# Side-chain changes in a minibinder against ribosome maturation factor RimM

Target, bacterial RimM: MRSSLPSQFVPLGKILQEWGIKGQLRFRSFNSESDLYTGLSAIYIEGEAEPRTLEQARRHGRDWLFKLKDYENPETARELRGKILGLPRDQLPPLSEGEIYLNDLLGLKVVDSDGLEIGKVVGFLPVGEGQVLRIEREEGMEALVPFRGDFVLETNLEKEKIRLTELAKELL

Starting binder: GFFFFFFDNLDDFISAVKVVALNPKYRPEALKLLSEAQEVKRKGKSKDEIYDIEEKLLDFLLDNGGPSGDYVRQ

Predicted structure:
């Protein structure tokens, strides 16, 4: 029997404001380098069970200009200002080898180089050129471990586990 | 984290910028933005003013290693 679980909504960006006179929306992707929206035909507004039809998406500086079906003028488009848009996890495109969605890292068990369980991923700290894992440890303590090869030996999404390097022990 | 904030409201952005402020490189600008954002929040400004400051905080986060992407590379 195949398990039928609802896919988790993954926020992808925020509608900043209406744009133009024909109902377009200026959308800021949380990932400024993402090209996910090119050719995308549907997108969800956070909290809504049904997707909205995305008729057009094109880059506009650091933003995107979206046109959603049925939003044909600035007055109605303005109603969407501030909304978070996203997709269910199972609709996100596959990534290149070695790339991992941040959403997939949340809740993963973290073990040290010896296999000792030290906690779980509860968030991220955007420092420098990448992400720092926020790891909740026992007794409410938190560890901050940069997500890079010096500190992360292996990320195993199938086993829901991250193994840290020996060097990472100095951060624990 | 990036997904725990959801960026639904001003408080989510403020929380993310506070995390960036832990890095001394970004702290002076982060603190200025936090002061501005907290003033907007305290005065009960209009939704447009709230969205304007949210965009400013999001600009800062994206420019300085904030919610820089929905994926990482091993």

All structures and binding effects described here were computed, not measured.

## Asparagine 23 to methionine

As I read the predictions, asparagine 23 to methionine was a gain for binding. The loop asparagine had no stable partner, whereas methionine lay against the target's Val127, probably burying nonpolar surface. This variant became the current lead.

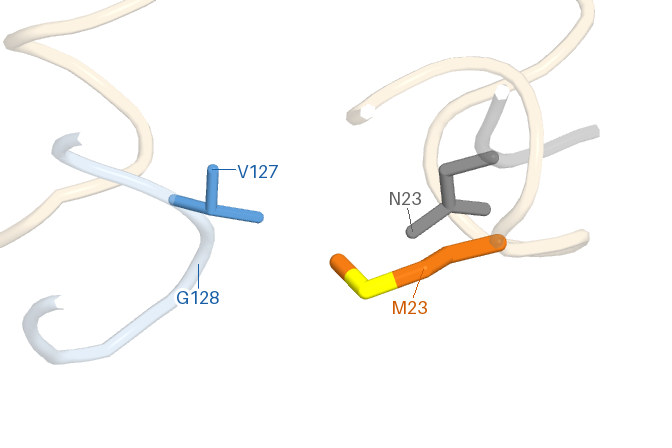
Asparagine 23 to methionine near the target's Val127 and Gly128, with the old side chain gray, the new one orange and target residues blue. Here and below, any dashes link polar atoms that lie close in one sampled model; the discussion ignores those that don't recur across predictions.

## Phenylalanine 4 to tyrosine

The expected effect of phenylalanine 4 to tyrosine was that binding became neither stronger nor weaker. The ring left the target's Gly123 and Phe124 and only grazed Glu46 and Val122. The binder's Phe5 took up contact with Phe124, perhaps compensating. The current lead stood.

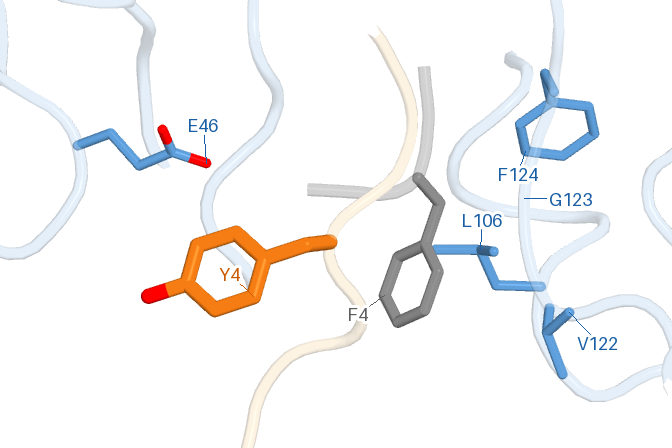
Phenylalanine 4 to tyrosine, with the target's Glu46, Val122, Gly123 and Phe124.

## Valine 72 to alanine

Modelling of valine 72 to alanine indicated impaired binding. This strand residue kept its backbone hydrogen bond to the target's Ile100 and still touched Leu102 and Phe147, but no longer reached Gln131. A methyl group probably underfilled the site, and valine stayed.

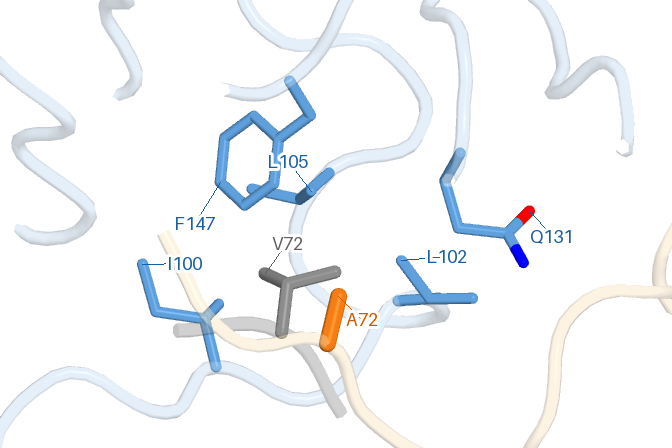
Valine 72 to alanine among the target's Ile100, Leu102, Gln131 and Phe147.

## Aspartate 8 to phenylalanine

Aspartate 8 to phenylalanine was a predicted loss for binding. It removed a like charge near the target's Glu46, added packing against Pro11 and Ile84, and made a backbone hydrogen bond to Lys14. These seemingly favorable contacts did not explain the result. Aspartate was retained.

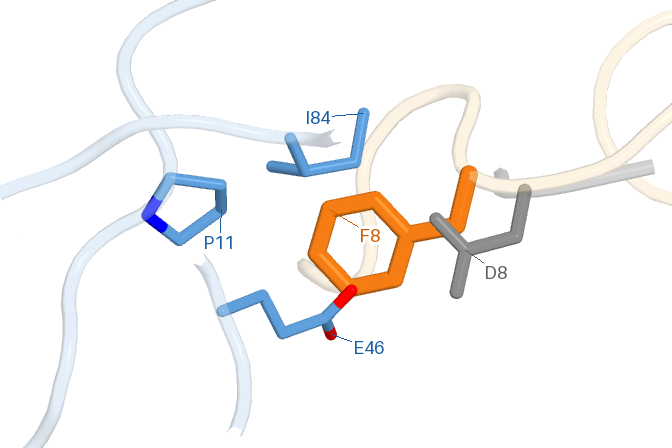
Aspartate 8 to phenylalanine, with the target's Pro11, Glu46 and Ile84.

## Tyrosine 71 to valine

With tyrosine 71 to valine, binding was expected to remain about the same. Both side chains rested against the target's Leu95, Glu99 and Tyr101, suggesting that this strand position did not need a ring. The current lead kept tyrosine.

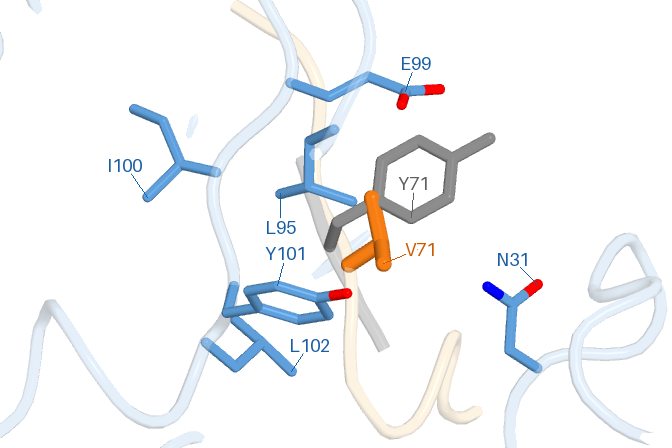
Tyrosine 71 to valine beside the target's Leu95, Glu99 and Tyr101.

## Glutamate 54 to arginine

The model's output for glutamate 54 to arginine was severely impaired binding. Glutamate, in the third helix, had formed a salt bridge with the target's Lys14. Arginine presumably turned attraction into repulsion, though no reliable complex emerged to confirm this. The change was dropped.

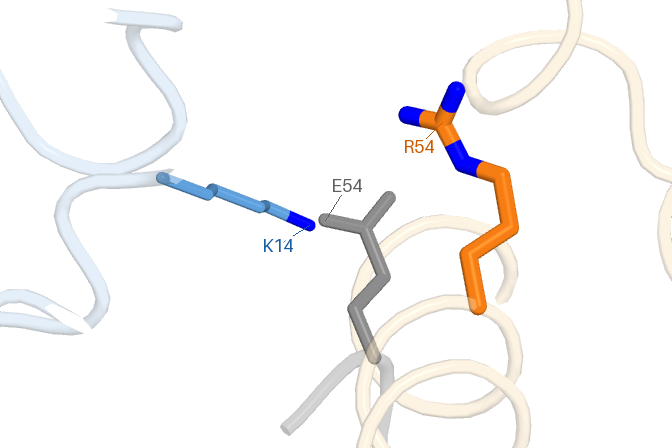
Glutamate 54 to arginine, with the target's Lys14.

## Aspartate 59 to phenylalanine

Aspartate 59 to phenylalanine was, by prediction, a large loss for binding. On the same helix, aspartate had paired with the target's Arg28 and Arg62, salt bridges that a neutral ring cannot make. The variant could not be placed with confidence and was set aside.

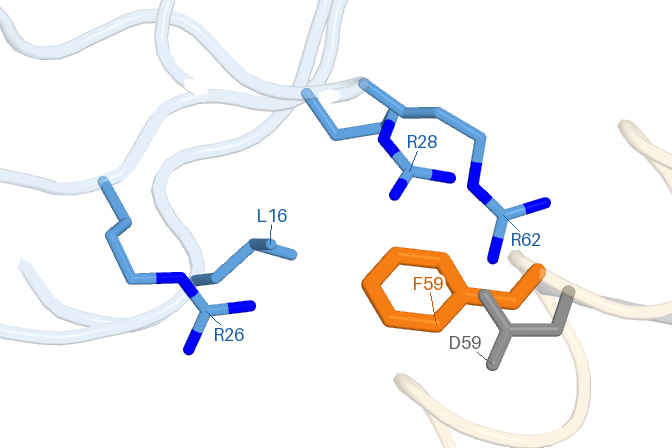
Aspartate 59 to phenylalanine near the target's Arg28 and Arg62.

## Aspartate 70 to tryptophan

The computed effect of aspartate 70 to tryptophan was stronger binding. This loop position gave up a hydrogen bond to the target's Asn31 but kept its backbone pairing with Leu102. Tryptophan hydrogen-bonded to the target's Leu12 backbone and nestled among Leu12, Asn31, Ser34, Leu36, Tyr37 and Tyr101. The broad indole, with its NH donor, apparently suited this partly polar site. This variant became the current lead.

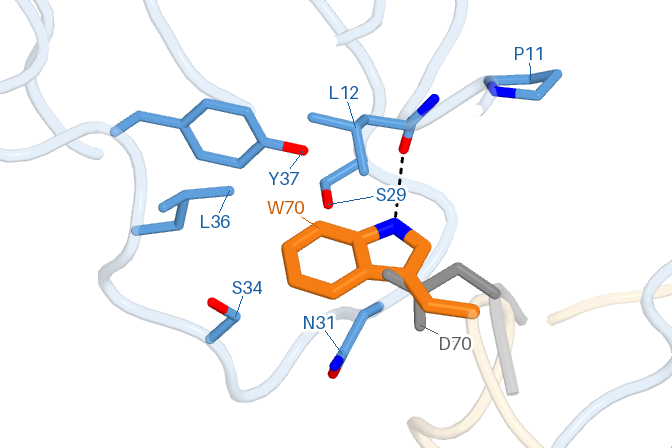
Aspartate 70 to tryptophan among the target's Leu12, Asn31, Ser34, Leu36 and Tyr37.

## Aspartate 63 to glutamate and serine 68 to proline

Modelling of aspartate 63 to glutamate with serine 68 to proline gave impaired binding. Glutamate preserved the salt bridge to the target's Arg62. Proline, which lacks an amide hydrogen, lost serine's backbone hydrogen bond to the target's Gln131 and only brushed the surface. This variant could not separate the two loop changes, and neither was kept.

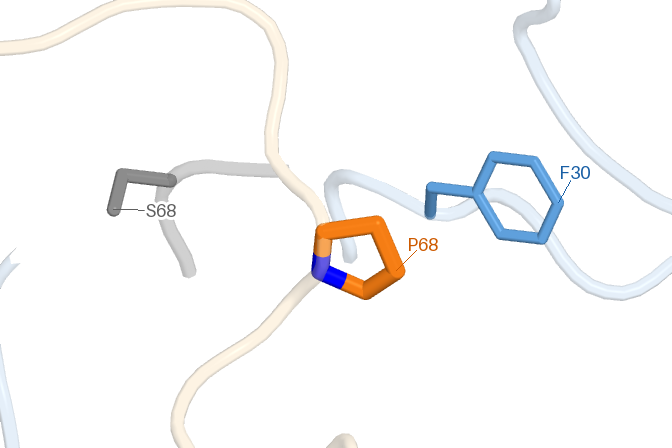
Serine 68 to proline near the target's Phe30, with the old binder overlaid on the new pose.

## Leucine 62 to proline

On my reading of the model, leucine 62 to proline was a loss for binding. The residue moved from the target's Arg28 to Gly128, while the binder's Leu58 lost its packing and its Asp63 lost a salt bridge. Proline may have distorted the end of the third helix, and leucine remained.

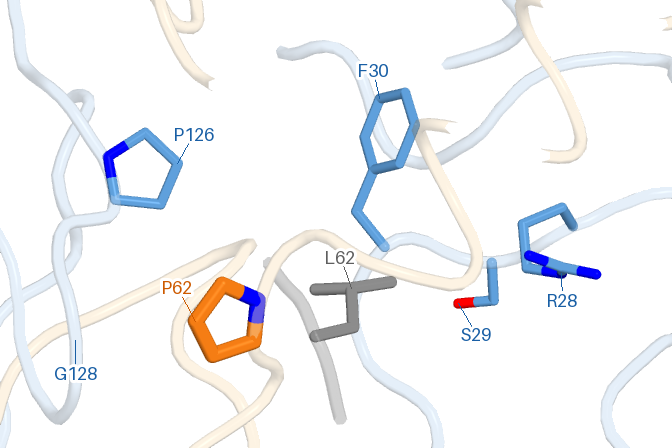
Leucine 62 to proline, with the target's Arg28, Phe30 and Gly128.

## Phenylalanine 7 to aspartate and tyrosine 71 to isoleucine

The expected effect of phenylalanine 7 to aspartate with tyrosine 71 to isoleucine was weaker binding. Isoleucine kept tyrosine's partners, but the loop aspartate lost phenylalanine's packing against the target's Phe30 and its backbone hydrogen bond to Lys14. Since valine had been tolerated at 71, position 7 was the likelier cause, though it was not tested alone. Both changes were discarded.

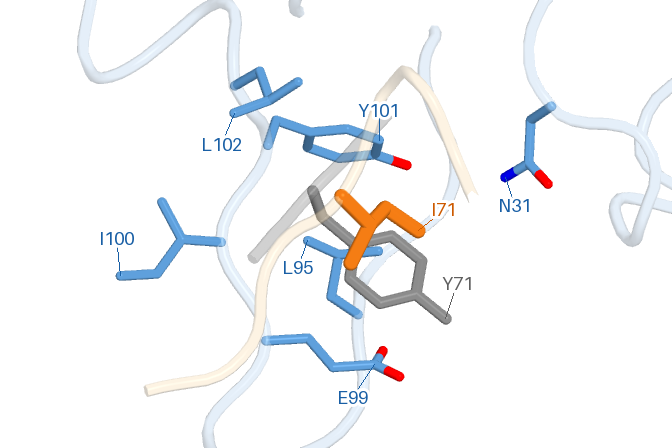
Tyrosine 71 to isoleucine beside the target's Leu95, Glu99 and Tyr101.

## Leucine 58 to phenylalanine

For leucine 58 to phenylalanine, the model indicated greatly impaired binding. Leucine had fitted against the target's Arg28 and Phe30. Phenylalanine held no lasting contact, and the binder's Phe7 and Phe13 lost touch with the target's Lys14. The ring was probably too bulky for this helix position, so leucine stayed.

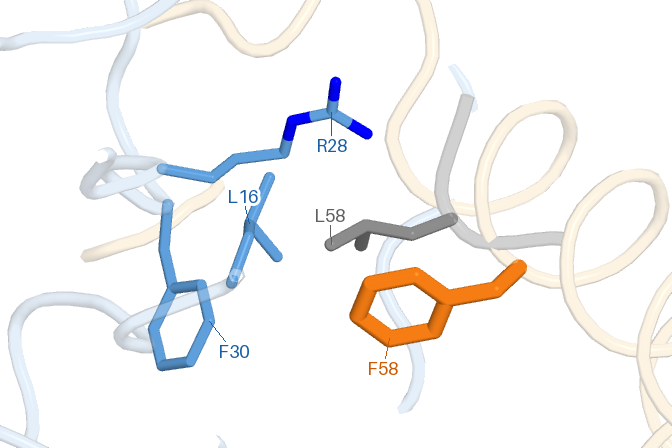
Leucine 58 to phenylalanine near the target's Leu16, Arg28 and Phe30.

## Tryptophan 70 to leucine

Tryptophan 70 to leucine was a computed loss for binding. Leucine still touched the target's Leu12, Asn31 and Tyr101, but missed Ser34, Leu36, Tyr37 and the hydrogen bond to Leu12. Hydrophobicity alone seemed insufficient, and tryptophan was retained.

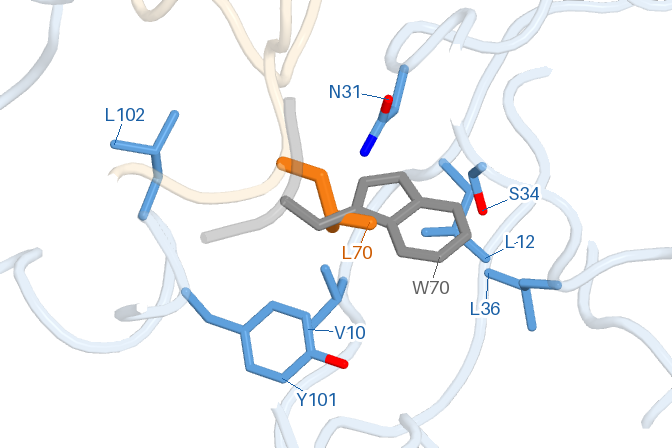
Tryptophan 70 to leucine, with the target's Leu12, Asn31, Ser34, Leu36 and Tyr101.

## Phenylalanine 5 to isoleucine and aspartate 48 to glutamate

With phenylalanine 5 to isoleucine and aspartate 48 to glutamate, binding was expected to weaken. The loop isoleucine settled against the target's Pro11 and Phe124, where phenylalanine had made only glancing contact. In the third helix, glutamate lost aspartate's salt bridges to the target's Arg78 and Arg81. That may have outweighed the packing, but neither change was isolated, and neither was kept.

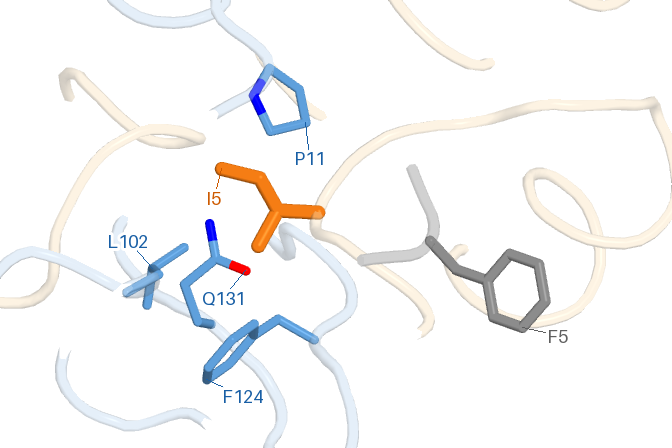
Phenylalanine 5 to isoleucine near the target's Pro11 and Phe124, with the old binder overlaid on the new pose.

## Glycine 69 to asparagine

Modelling of glycine 69 to asparagine showed essentially unaltered binding. The loop's backbone pairing with the target's Phe30 persisted, and asparagine added packing there and a hydrogen bond to Gln131. The contacts did not reveal why this brought no benefit. Glycine stayed.

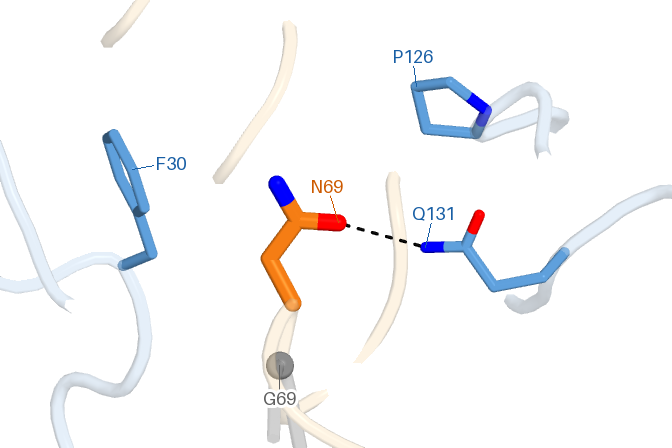
Glycine 69 to asparagine, with the target's Phe30, Pro126 and Gln131.

## Aspartate 63 to glutamate

As I read the predictions, aspartate 63 to glutamate alone made little difference to binding. The salt bridge to the target's Arg62 disappeared, so it seemed dispensable. This also pointed to the binder's Pro68 as the liability in the earlier pairing. The current lead stood.

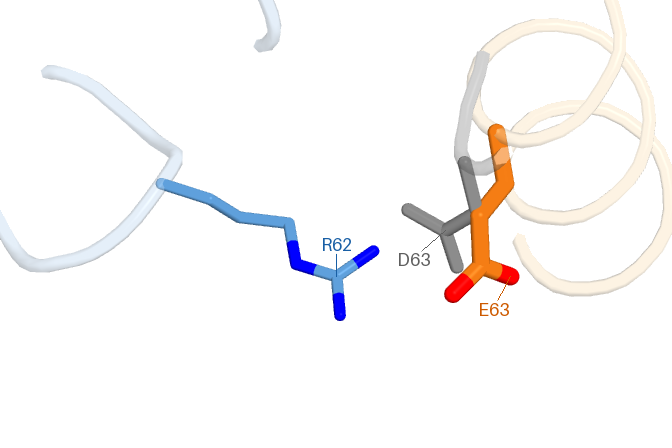
Aspartate 63 to glutamate near the target's Arg62.

## Alanine 16 to tyrosine

The predicted effect of alanine 16 to tyrosine was neither stronger nor weaker binding. Alanine, in the first helix, had skimmed the target's Leu125, whereas tyrosine leaned on Pro126 and hydrogen-bonded to its backbone. The binder shifted, however, and its Phe7 lost the target's Lys14 and Phe30. Gains and losses may have cancelled, and alanine was kept.

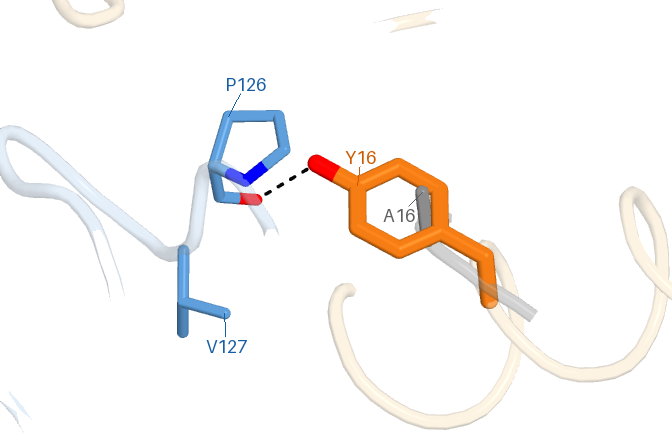
Alanine 16 to tyrosine beside the target's Pro126 and Val127, with the old binder overlaid on the new pose.

## Phenylalanine 4 to tyrosine and serine 68 to lysine

The model's output for phenylalanine 4 to tyrosine with serine 68 to lysine was improved binding. Tyrosine kept the target's Leu106 and gained Val122, but left Pro11, Leu102 and Phe124. Lysine preserved the backbone hydrogen bond to the target's Gln131, lay along Pro126 and Glu129, and hydrogen-bonded to the Gly128 backbone. Tyrosine had been neutral on an earlier lead, which hinted that lysine's reach mattered, though lysine was never tested alone. Both changes were carried forward.

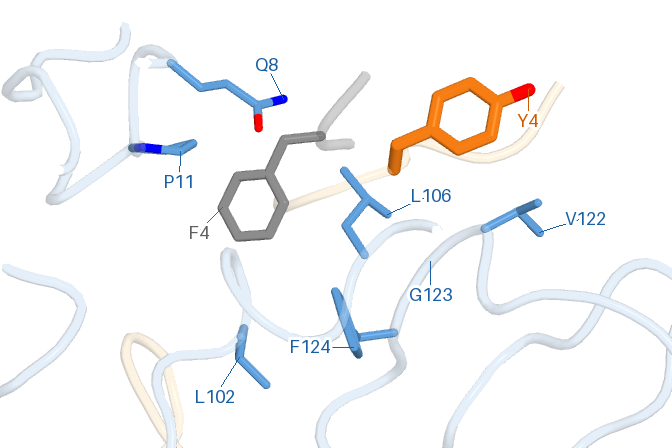
Phenylalanine 4 to tyrosine, with the target's Pro11, Leu102, Leu106, Val122 and Phe124.

## The final design and what RimM favored

The best design overall carried Tyr4, Met23, Lys68 and Trp70. It was predicted to bind far better than the starting binder, through a confidently modelled interface.

Final binder: GFFYFFFDNLDDFISAVKVVALMPKYRPEALKLLSEAQEVKRKGKSKDEIYDIEEKLLDFLLDNGGPKGWYVRQ

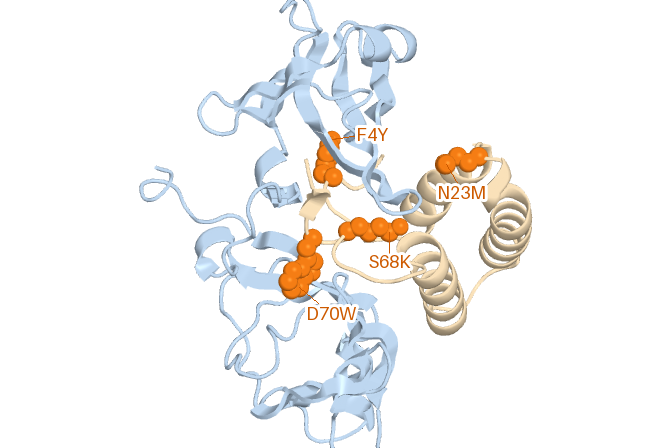
The final complex, with the target pale blue, the binder pale orange and side chains that differ from the start as orange spheres.

The predictions favored an acidic third helix facing RimM's basic residues: the binder's Glu54 against the target's Lys14, Asp59 against Arg28 and Arg62, and probably Asp48 against Arg78 and Arg81. Between these charges, the binder's Leu58 suited the target's Arg28 and Phe30.

They also favored a binder tail paired with the target's backbone, with a large indole at position 70 and valine rather than alanine at 72. Methionine at 23 helped, as, less certainly, did phenylalanine at 7 and lysine at 68. Binder positions 16, 63, 69 and 71 tolerated the single changes tried.

The predictions argued most strongly against reversing the charge at binder position 54 or placing phenylalanine at 58 or 59. They also disfavored smaller side chains at 70 and 72, phenylalanine at 8, and proline at 62 and probably 68.